Client: A tryptophan on a helix stands out in this site, which is otherwise mostly loops. The target is DNA polymerase III subunit chi from Neptunomonas: MPQADFYILPSADEDSRYQFLGKLATRAISAGHWLYIHTDSEHLAERISERLWQSSPESFLANSLPTEKLHAPILIGWQPDHIPNTPDMLVNLSTIFPSQTVEFSRIAEIVIQSDEILALTRGRFKEYQGAGIQPRMHDMRKRSS

The starting minibinder has 90 residues: MTALERFIQEANELLDKFLAVYDKISKEATKENLKGLEELLADVQAAFKELGEVYKDNLSNKALKKVHIKHGQLQAIIKLKIRKFREALQ

Modelled complex:
Amino acid sequence: MPQADFYILPSADEDSRYQFLGKLATRAISAGHWLYIHTDSEHLAERISERLWQSSPESFLANSLPTEKLHAPILIGWQPDHIPNTPDMLVNLSTIFPSQTVEFSRIAEIVIQSDEILALTRGRFKEYQGAGIQPRMHDMRKRSS
Amino acid sequence: MTALERFIQEANELLDKFLAVYDKISKEATKENLKGLEELLADVQAAFKELGEVYKDNLSNKALKKVHIKHGQLQAIIKLKIRKFREALQ
């Protein structure tokens, strides 16, 4: 059964979302897992790709886009046909809920305090429950700054 | 074509050659392929270092930045594969 984790961040700032993504990616790569990140556009995927490259120079969070010859353990896509059949972990940074999401062993949702993301999060929670998955909630808002 | 534009083109062609070698020798954990990966890593590292020296004087050039990053990413991928092959061959 897939495991879904919601990480609820205190900031409304979108860069805090990418900063946390870097921490998740570092952990996944260190554990030997492949990671798929879904986003809304090629331009967002390119920005995420550069952000991950910069976030951990010692680990070199190697990543690739589906249009590239390089096949890295982190793949960043923006269309449903970019979603690989058998990755270990999905991080959904897009505005949709791909039907392939429930096929992943582990799913992470990164939630910031913007009205748009909060509304999407409520819908996502219902999607997981409809698929028989009870998400775990990790409330990071109680941490000191 | 400027000298910098030619250098970038040659760096992209070199990256393609490195990827072709990597694809061939990364499929099976053998002592021969492991040695090939170690030799490829040295070549990619040298290219990455040279690209970094040129990039530091041309920080606004997006094409140069991109090819420099891709060589660095390939370097990291080869290191991970070497580790996996060494473990499989022990």

How do they meet?

Consultant: Every structure and binding verdict here comes from computation, not experiment. That tryptophan, the target's Trp53, lies against binder Ile69 on helix 3, which supplies most of the starting interface. Each mutant alters the binder and is compared with the incumbent, the best design so far.

Client: What happens with Ile77 to Tyr?

Consultant: It scores below the starting design. Ile77, on helix 3, rests against target Leu70 and Ala72, whereas the mutant cannot be placed reliably. The ring may be too bulky for that loop.

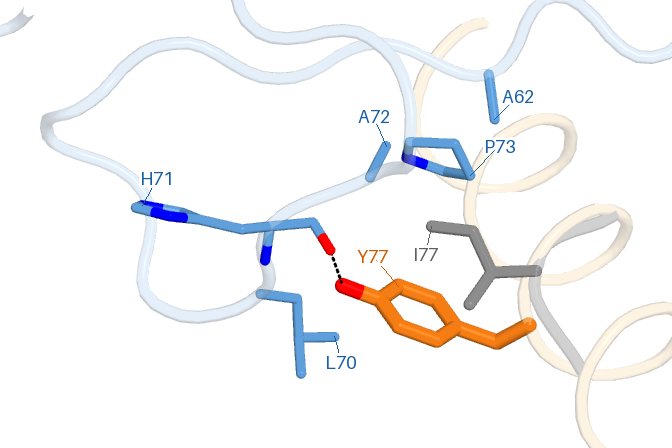
Ile77 to Tyr near target Leu70, His71 and Ala72, with the old side chain gray, the new one orange and target residues blue. These views use one predicted model apiece and draw its polar contacts as dashes; the text follows the consensus of the predictions, so the two can differ.

Client: And Leu19 to Ile?

Consultant: Predicted affinity is much higher, and this becomes the incumbent. The helix 1 leucine touches target Leu70; isoleucine reaches Lys69 as well, and binder Asp16 also gains contact with that lysine. Branching nearer the backbone may fit this loop better.

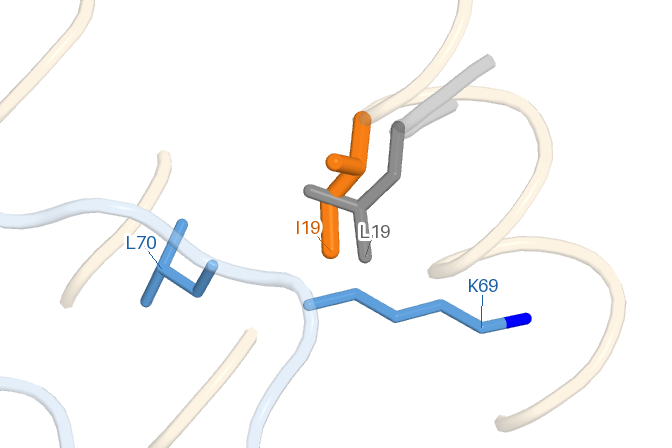
Leu19 to Ile beside target Lys69 and Leu70.

Client: What about Asp16 to Trp?

Consultant: It is far inferior by the score. Asp16, on helix 1, forms a salt bridge with target Lys69, and with tryptophan no dependable complex emerges. Losing the charge or adding bulk could be responsible.

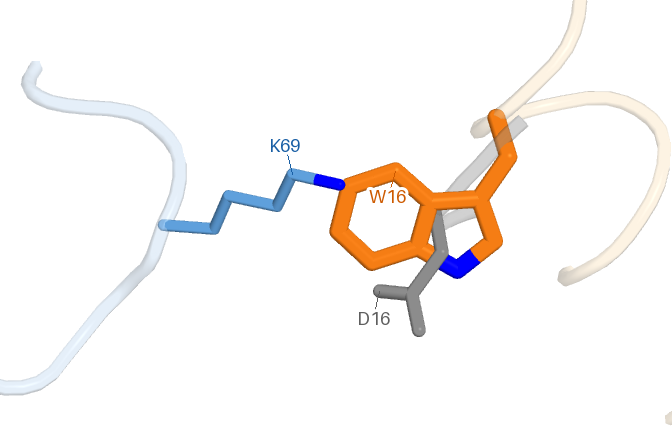
Asp16 to Trp with target Lys69.

Client: How does Gln73 to Phe fare?

Consultant: It is a much poorer predicted binder. The glutamine, on helix 3, lies against target Trp53 and Ala62, while phenylalanine leaves the docking uncertain. A rigid ring may not fit there, even beside another aromatic.

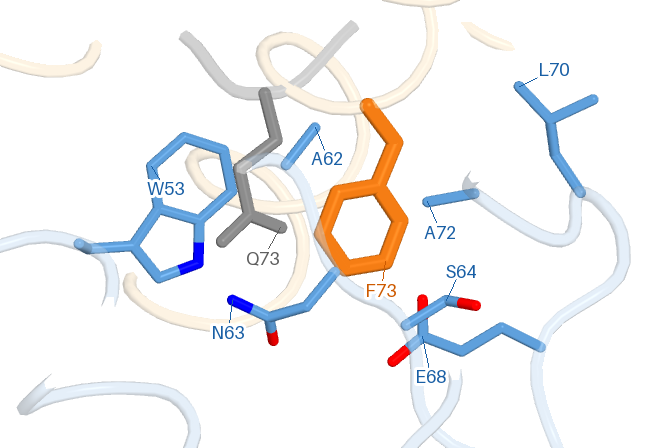
Gln73 to Phe near target Trp53 and Ala62.

Client: And Arg83 to Phe?

Consultant: The substitution is computed to be favorable and is carried forward. Arginine, late in helix 3, has no stable partner; phenylalanine covers target Ala31 and Gly32, small residues that plausibly let a nonpolar group approach the backbone. The binder also shifts: its Phe48 meets target Phe60, and its Gln73 gains hydrogen bonds to target Ser64 and the Asn63 backbone. Binder Asp16 and Ile19 let go of target Lys69, so the gain may reflect the whole rearrangement.

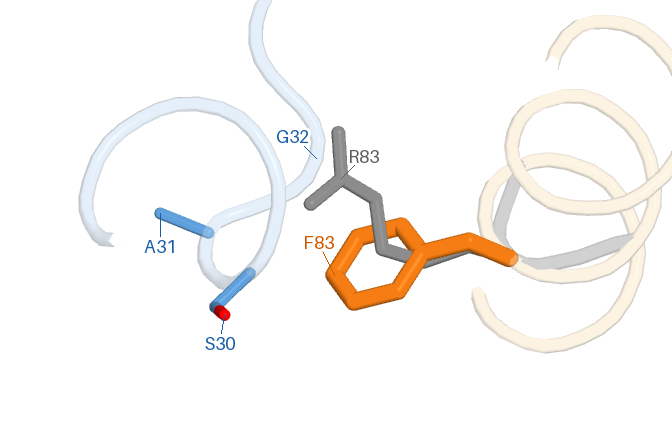
Arg83 to Phe near target Ala31 and Gly32, with the old binder laid onto the new pose.

Client: What does Ile19 to Val do?

Consultant: Predicted affinity is about the same, and isoleucine stays. Valine only grazes target Leu70, which isoleucine sits against. Both branch at the beta carbon, unlike leucine, so shape may matter more than reach.

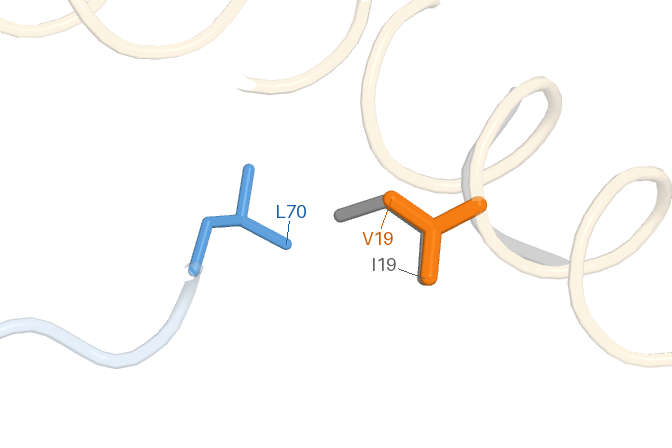
Ile19 to Val beside target Leu70.

Client: What about Gln73 to Ser?

Consultant: It scores far below the incumbent. Glutamine now nestles against target Trp53, Leu70 and Ala72 while hydrogen bonding to Ser64, Glu68 and the Asn63 backbone. The serine mutant has no trustworthy placement; though polar, serine is probably too short to span those partners.

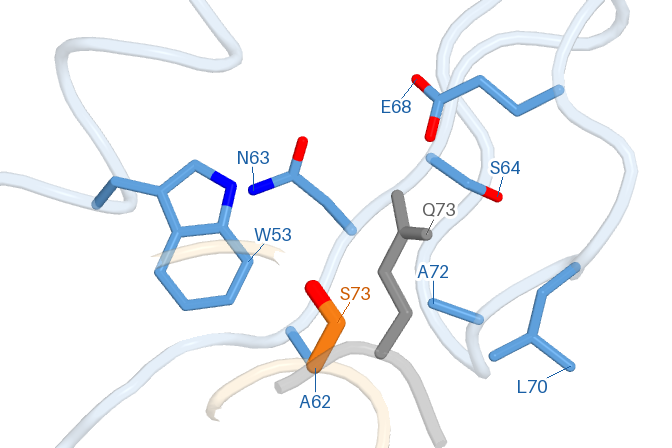
Gln73 to Ser among target Trp53, Asn63, Ser64 and Glu68.

Client: And Ile77 to Phe?

Consultant: Predicted affinity is much lower. Isoleucine fits against target Leu70, His71 and Ala72, but phenylalanine leaves the binding mode unresolved. Together with tyrosine, this suggests that the ring is the trouble, with or without a hydroxyl.

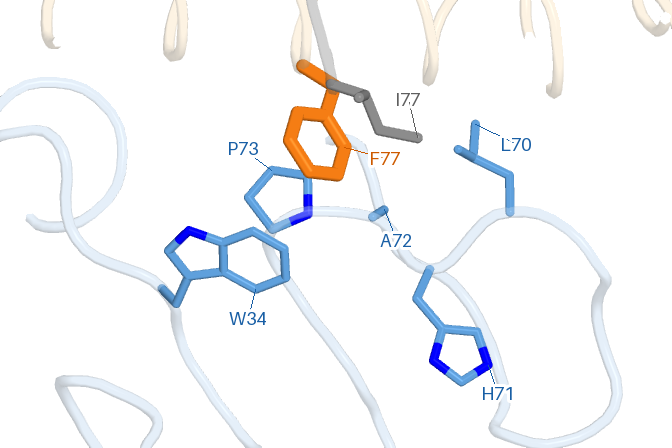
Ile77 to Phe near target Leu70, His71 and Ala72.

Client: How does Lys81 to Tyr compare?

Consultant: It is inferior by the score. The helix 3 lysine has no consistent contact, whereas tyrosine meets target Trp34 and binder Ile77 gains target Pro73. These additions do not explain the decline.

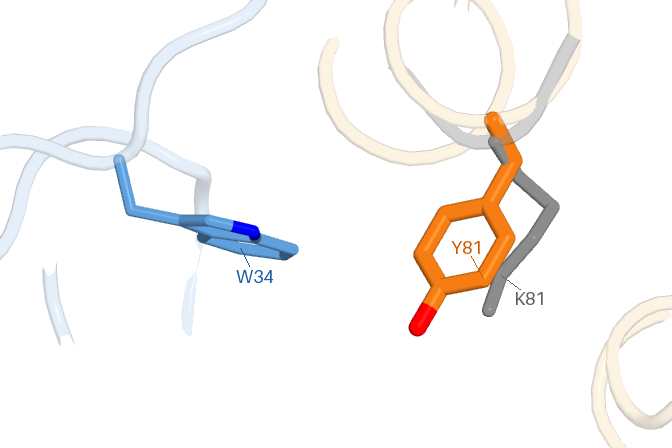
Lys81 to Tyr with target Trp34.

Client: What about Leu74 to Tyr?

Consultant: That is computed to be strongly unfavorable. Leu74, on helix 3, only brushes target Leu70, yet with tyrosine the complex becomes uncertain. A light contact may still leave little spare room.

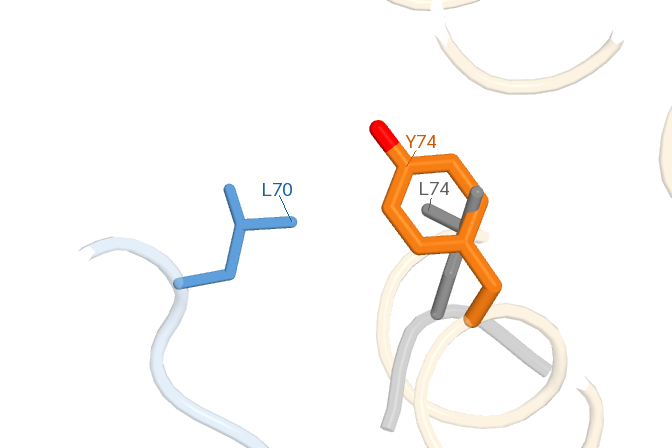
Leu74 to Tyr beside target Leu70.

Client: And the binder's Lys70 to Glu?

Consultant: This is a better predicted binder and the new incumbent. On helix 3, lysine skims target Leu70, and glutamate skims both Lys69 and Leu70. Binder Asp16 regains its salt bridge to target Lys69, while binder Ile77 loses target Leu70. Negative charge probably suits the neighborhood of that lysine, although the glutamate forms no salt bridge itself.

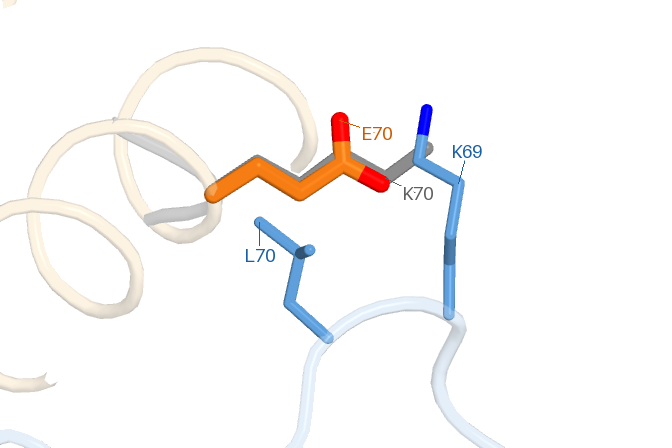
Binder Lys70 to Glu near target Lys69 and Leu70.

Client: What comes of Ile69 to Met?

Consultant: It scores about level with the incumbent, which stays. Either side chain lies against target Trp53, whose broad ring seems to accept both nonpolar shapes.

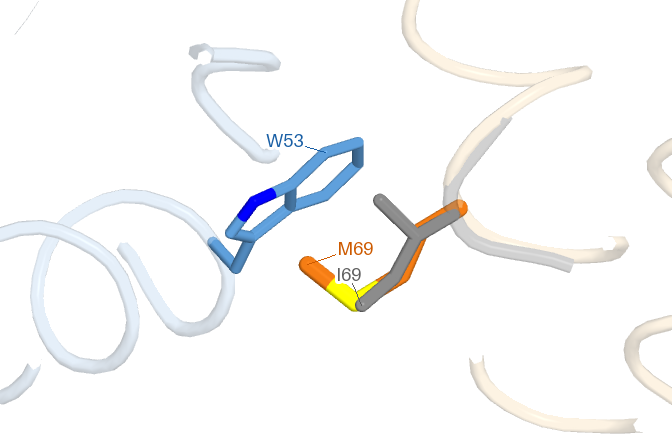
Ile69 to Met beside target Trp53.

Client: And Leu80 to Trp?

Consultant: The mutant is far inferior by the score. Leu80, on helix 3, contacts target Gly32, Trp34 and Pro73. Tryptophan keeps those partners and adds a hydrogen bond to the Gly32 backbone, so the contacts do not account for the loss. Crowding is one possibility.

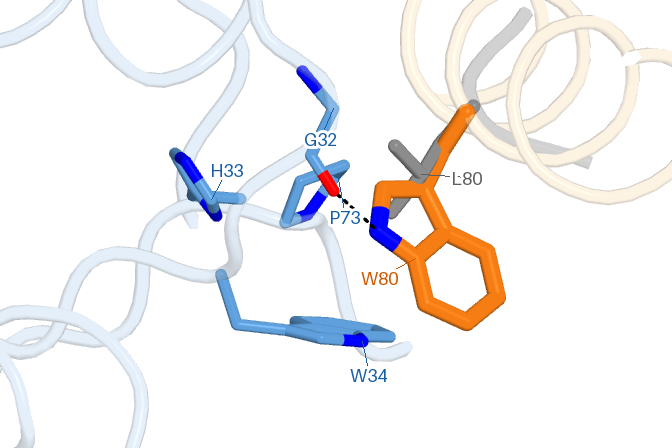
Leu80 to Trp among target Gly32, Trp34 and Pro73.

Client: How about Gln73 to Met?

Consultant: Predicted affinity is far lower. Glutamine's hydrogen bonds to target Asn63, Ser64 and Glu68 give way to a complex with no reliable arrangement. Methionine has similar length but no amide, so with serine and phenylalanine it suggests a need for both reach and hydrogen bonding.

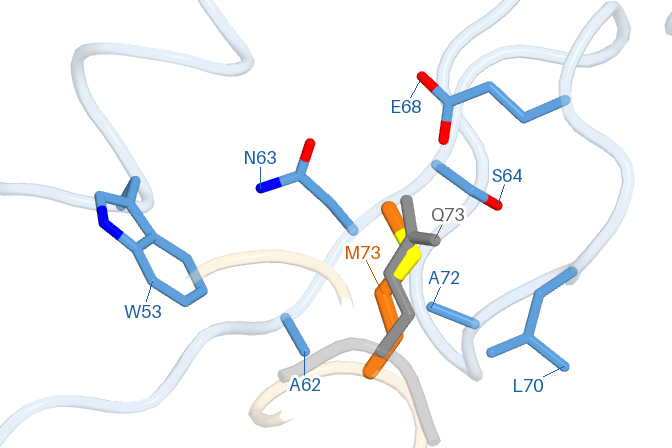
Gln73 to Met among target Trp53, Asn63, Ser64 and Glu68.

Client: What does Phe48 to Leu do?

Consultant: It makes a poorer predicted binder. Phenylalanine reaches from helix 2 to target Phe60, while leucine keeps no lasting contact. The larger aromatic side chain is probably needed to cross that gap.

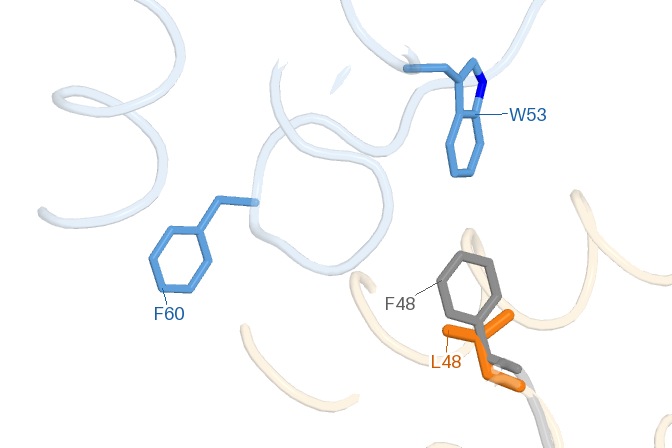
Phe48 to Leu near target Trp53 and Phe60.

Client: And Leu15 to Glu?

Consultant: It is computed to be roughly neutral and is not kept. On helix 1, leucine lightly touches target Lys69 and Leu70; glutamate forms a salt bridge with that lysine. Binder Gln73 loses contact with target Leu70, perhaps offsetting the new pairing.

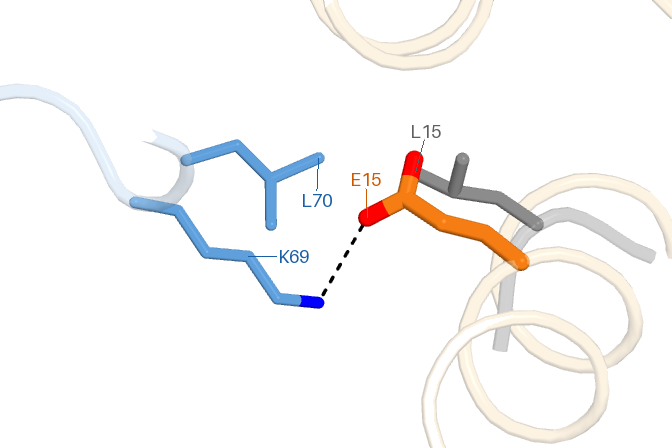
Leu15 to Glu beside target Lys69 and Leu70.

Client: What about Phe83 to Met?

Consultant: Predicted affinity hardly changes, so phenylalanine remains. Methionine keeps target Gly32 but loses Ala31, suggesting that partial nonpolar cover is enough.

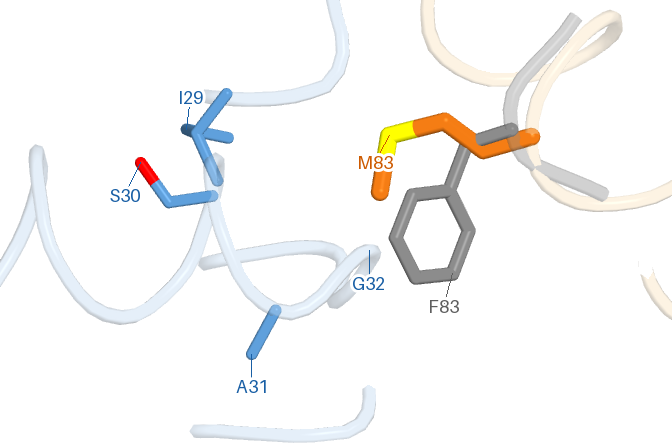
Phe83 to Met near target Ala31 and Gly32.

Client: And Phe83 to Leu?

Consultant: The two are about equal by the score, and the incumbent stands. Where phenylalanine covers target Ala31 and Gly32, leucine makes only glancing contact with Ile29, Ser30 and Gly32. Since arginine scores below phenylalanine, nonpolar character seems to matter more than aromaticity.

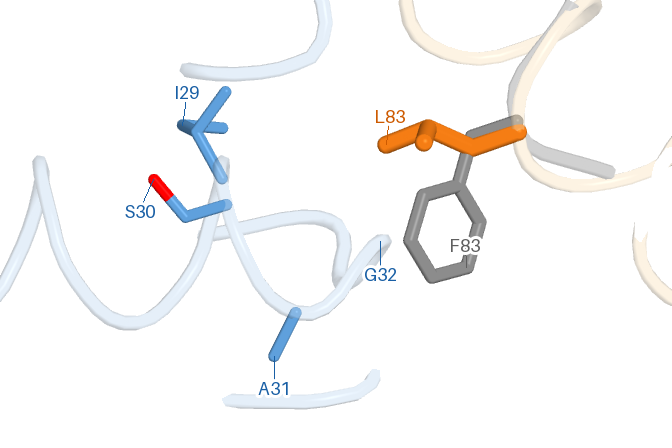
Phe83 to Leu near target Ile29, Ser30 and Gly32.

Client: Which design is best overall?

Consultant: The one combining Leu19 to Ile, Lys70 to Glu and Arg83 to Phe. It scores far above the start, and its interface is predicted with confidence: MTALERFIQEANELLDKFIAVYDKISKEATKENLKGLEELLADVQAAFKELGEVYKDNLSNKALKKVHIEHGQLQAIIKLKIFKFREALQ

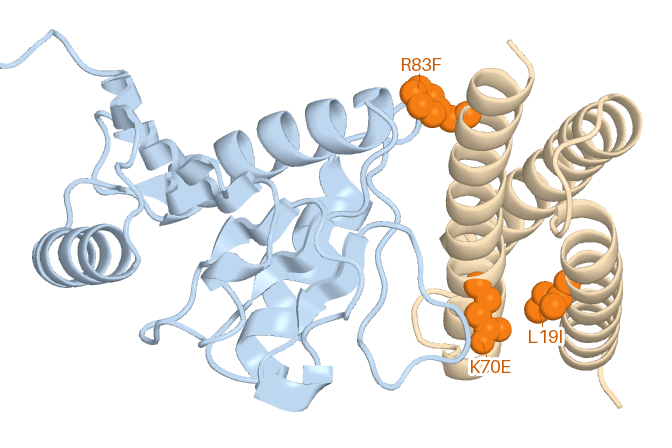
The whole final complex, with the target pale blue, the binder pale orange and side chains that differ from the start as orange spheres.

Client: So what does this target want from a binder?

Consultant: The predictions favor an interface carried by helix 3 and centered on Gln73, whose amide bonds to target Ser64, Glu68 and the Asn63 backbone. Around it they favor moderate nonpolar side chains: Ile or Met at 69 against target Trp53, Leu at 74, Ile at 77 against target His71 and Ala72, and Leu at 80 against target Gly32, Trp34 and Pro73. Position 83 accepts Phe, Met or Leu. Binder Ala76 also touches target Pro73, and binder Lys84 hydrogen bonds to the target's Gly32 backbone, though no mutant tests either.

In support, the predictions favor Phe48 against target Phe60, a beta-branched residue at 19 near target Leu70, and acidic residues at 16 and 70 near target Lys69. They argue against replacing binder Gln73, shrinking Phe48 to Leu, or placing large aromatics at binder positions 16, 74, 77, 80 and 81, even where a ring adds contacts.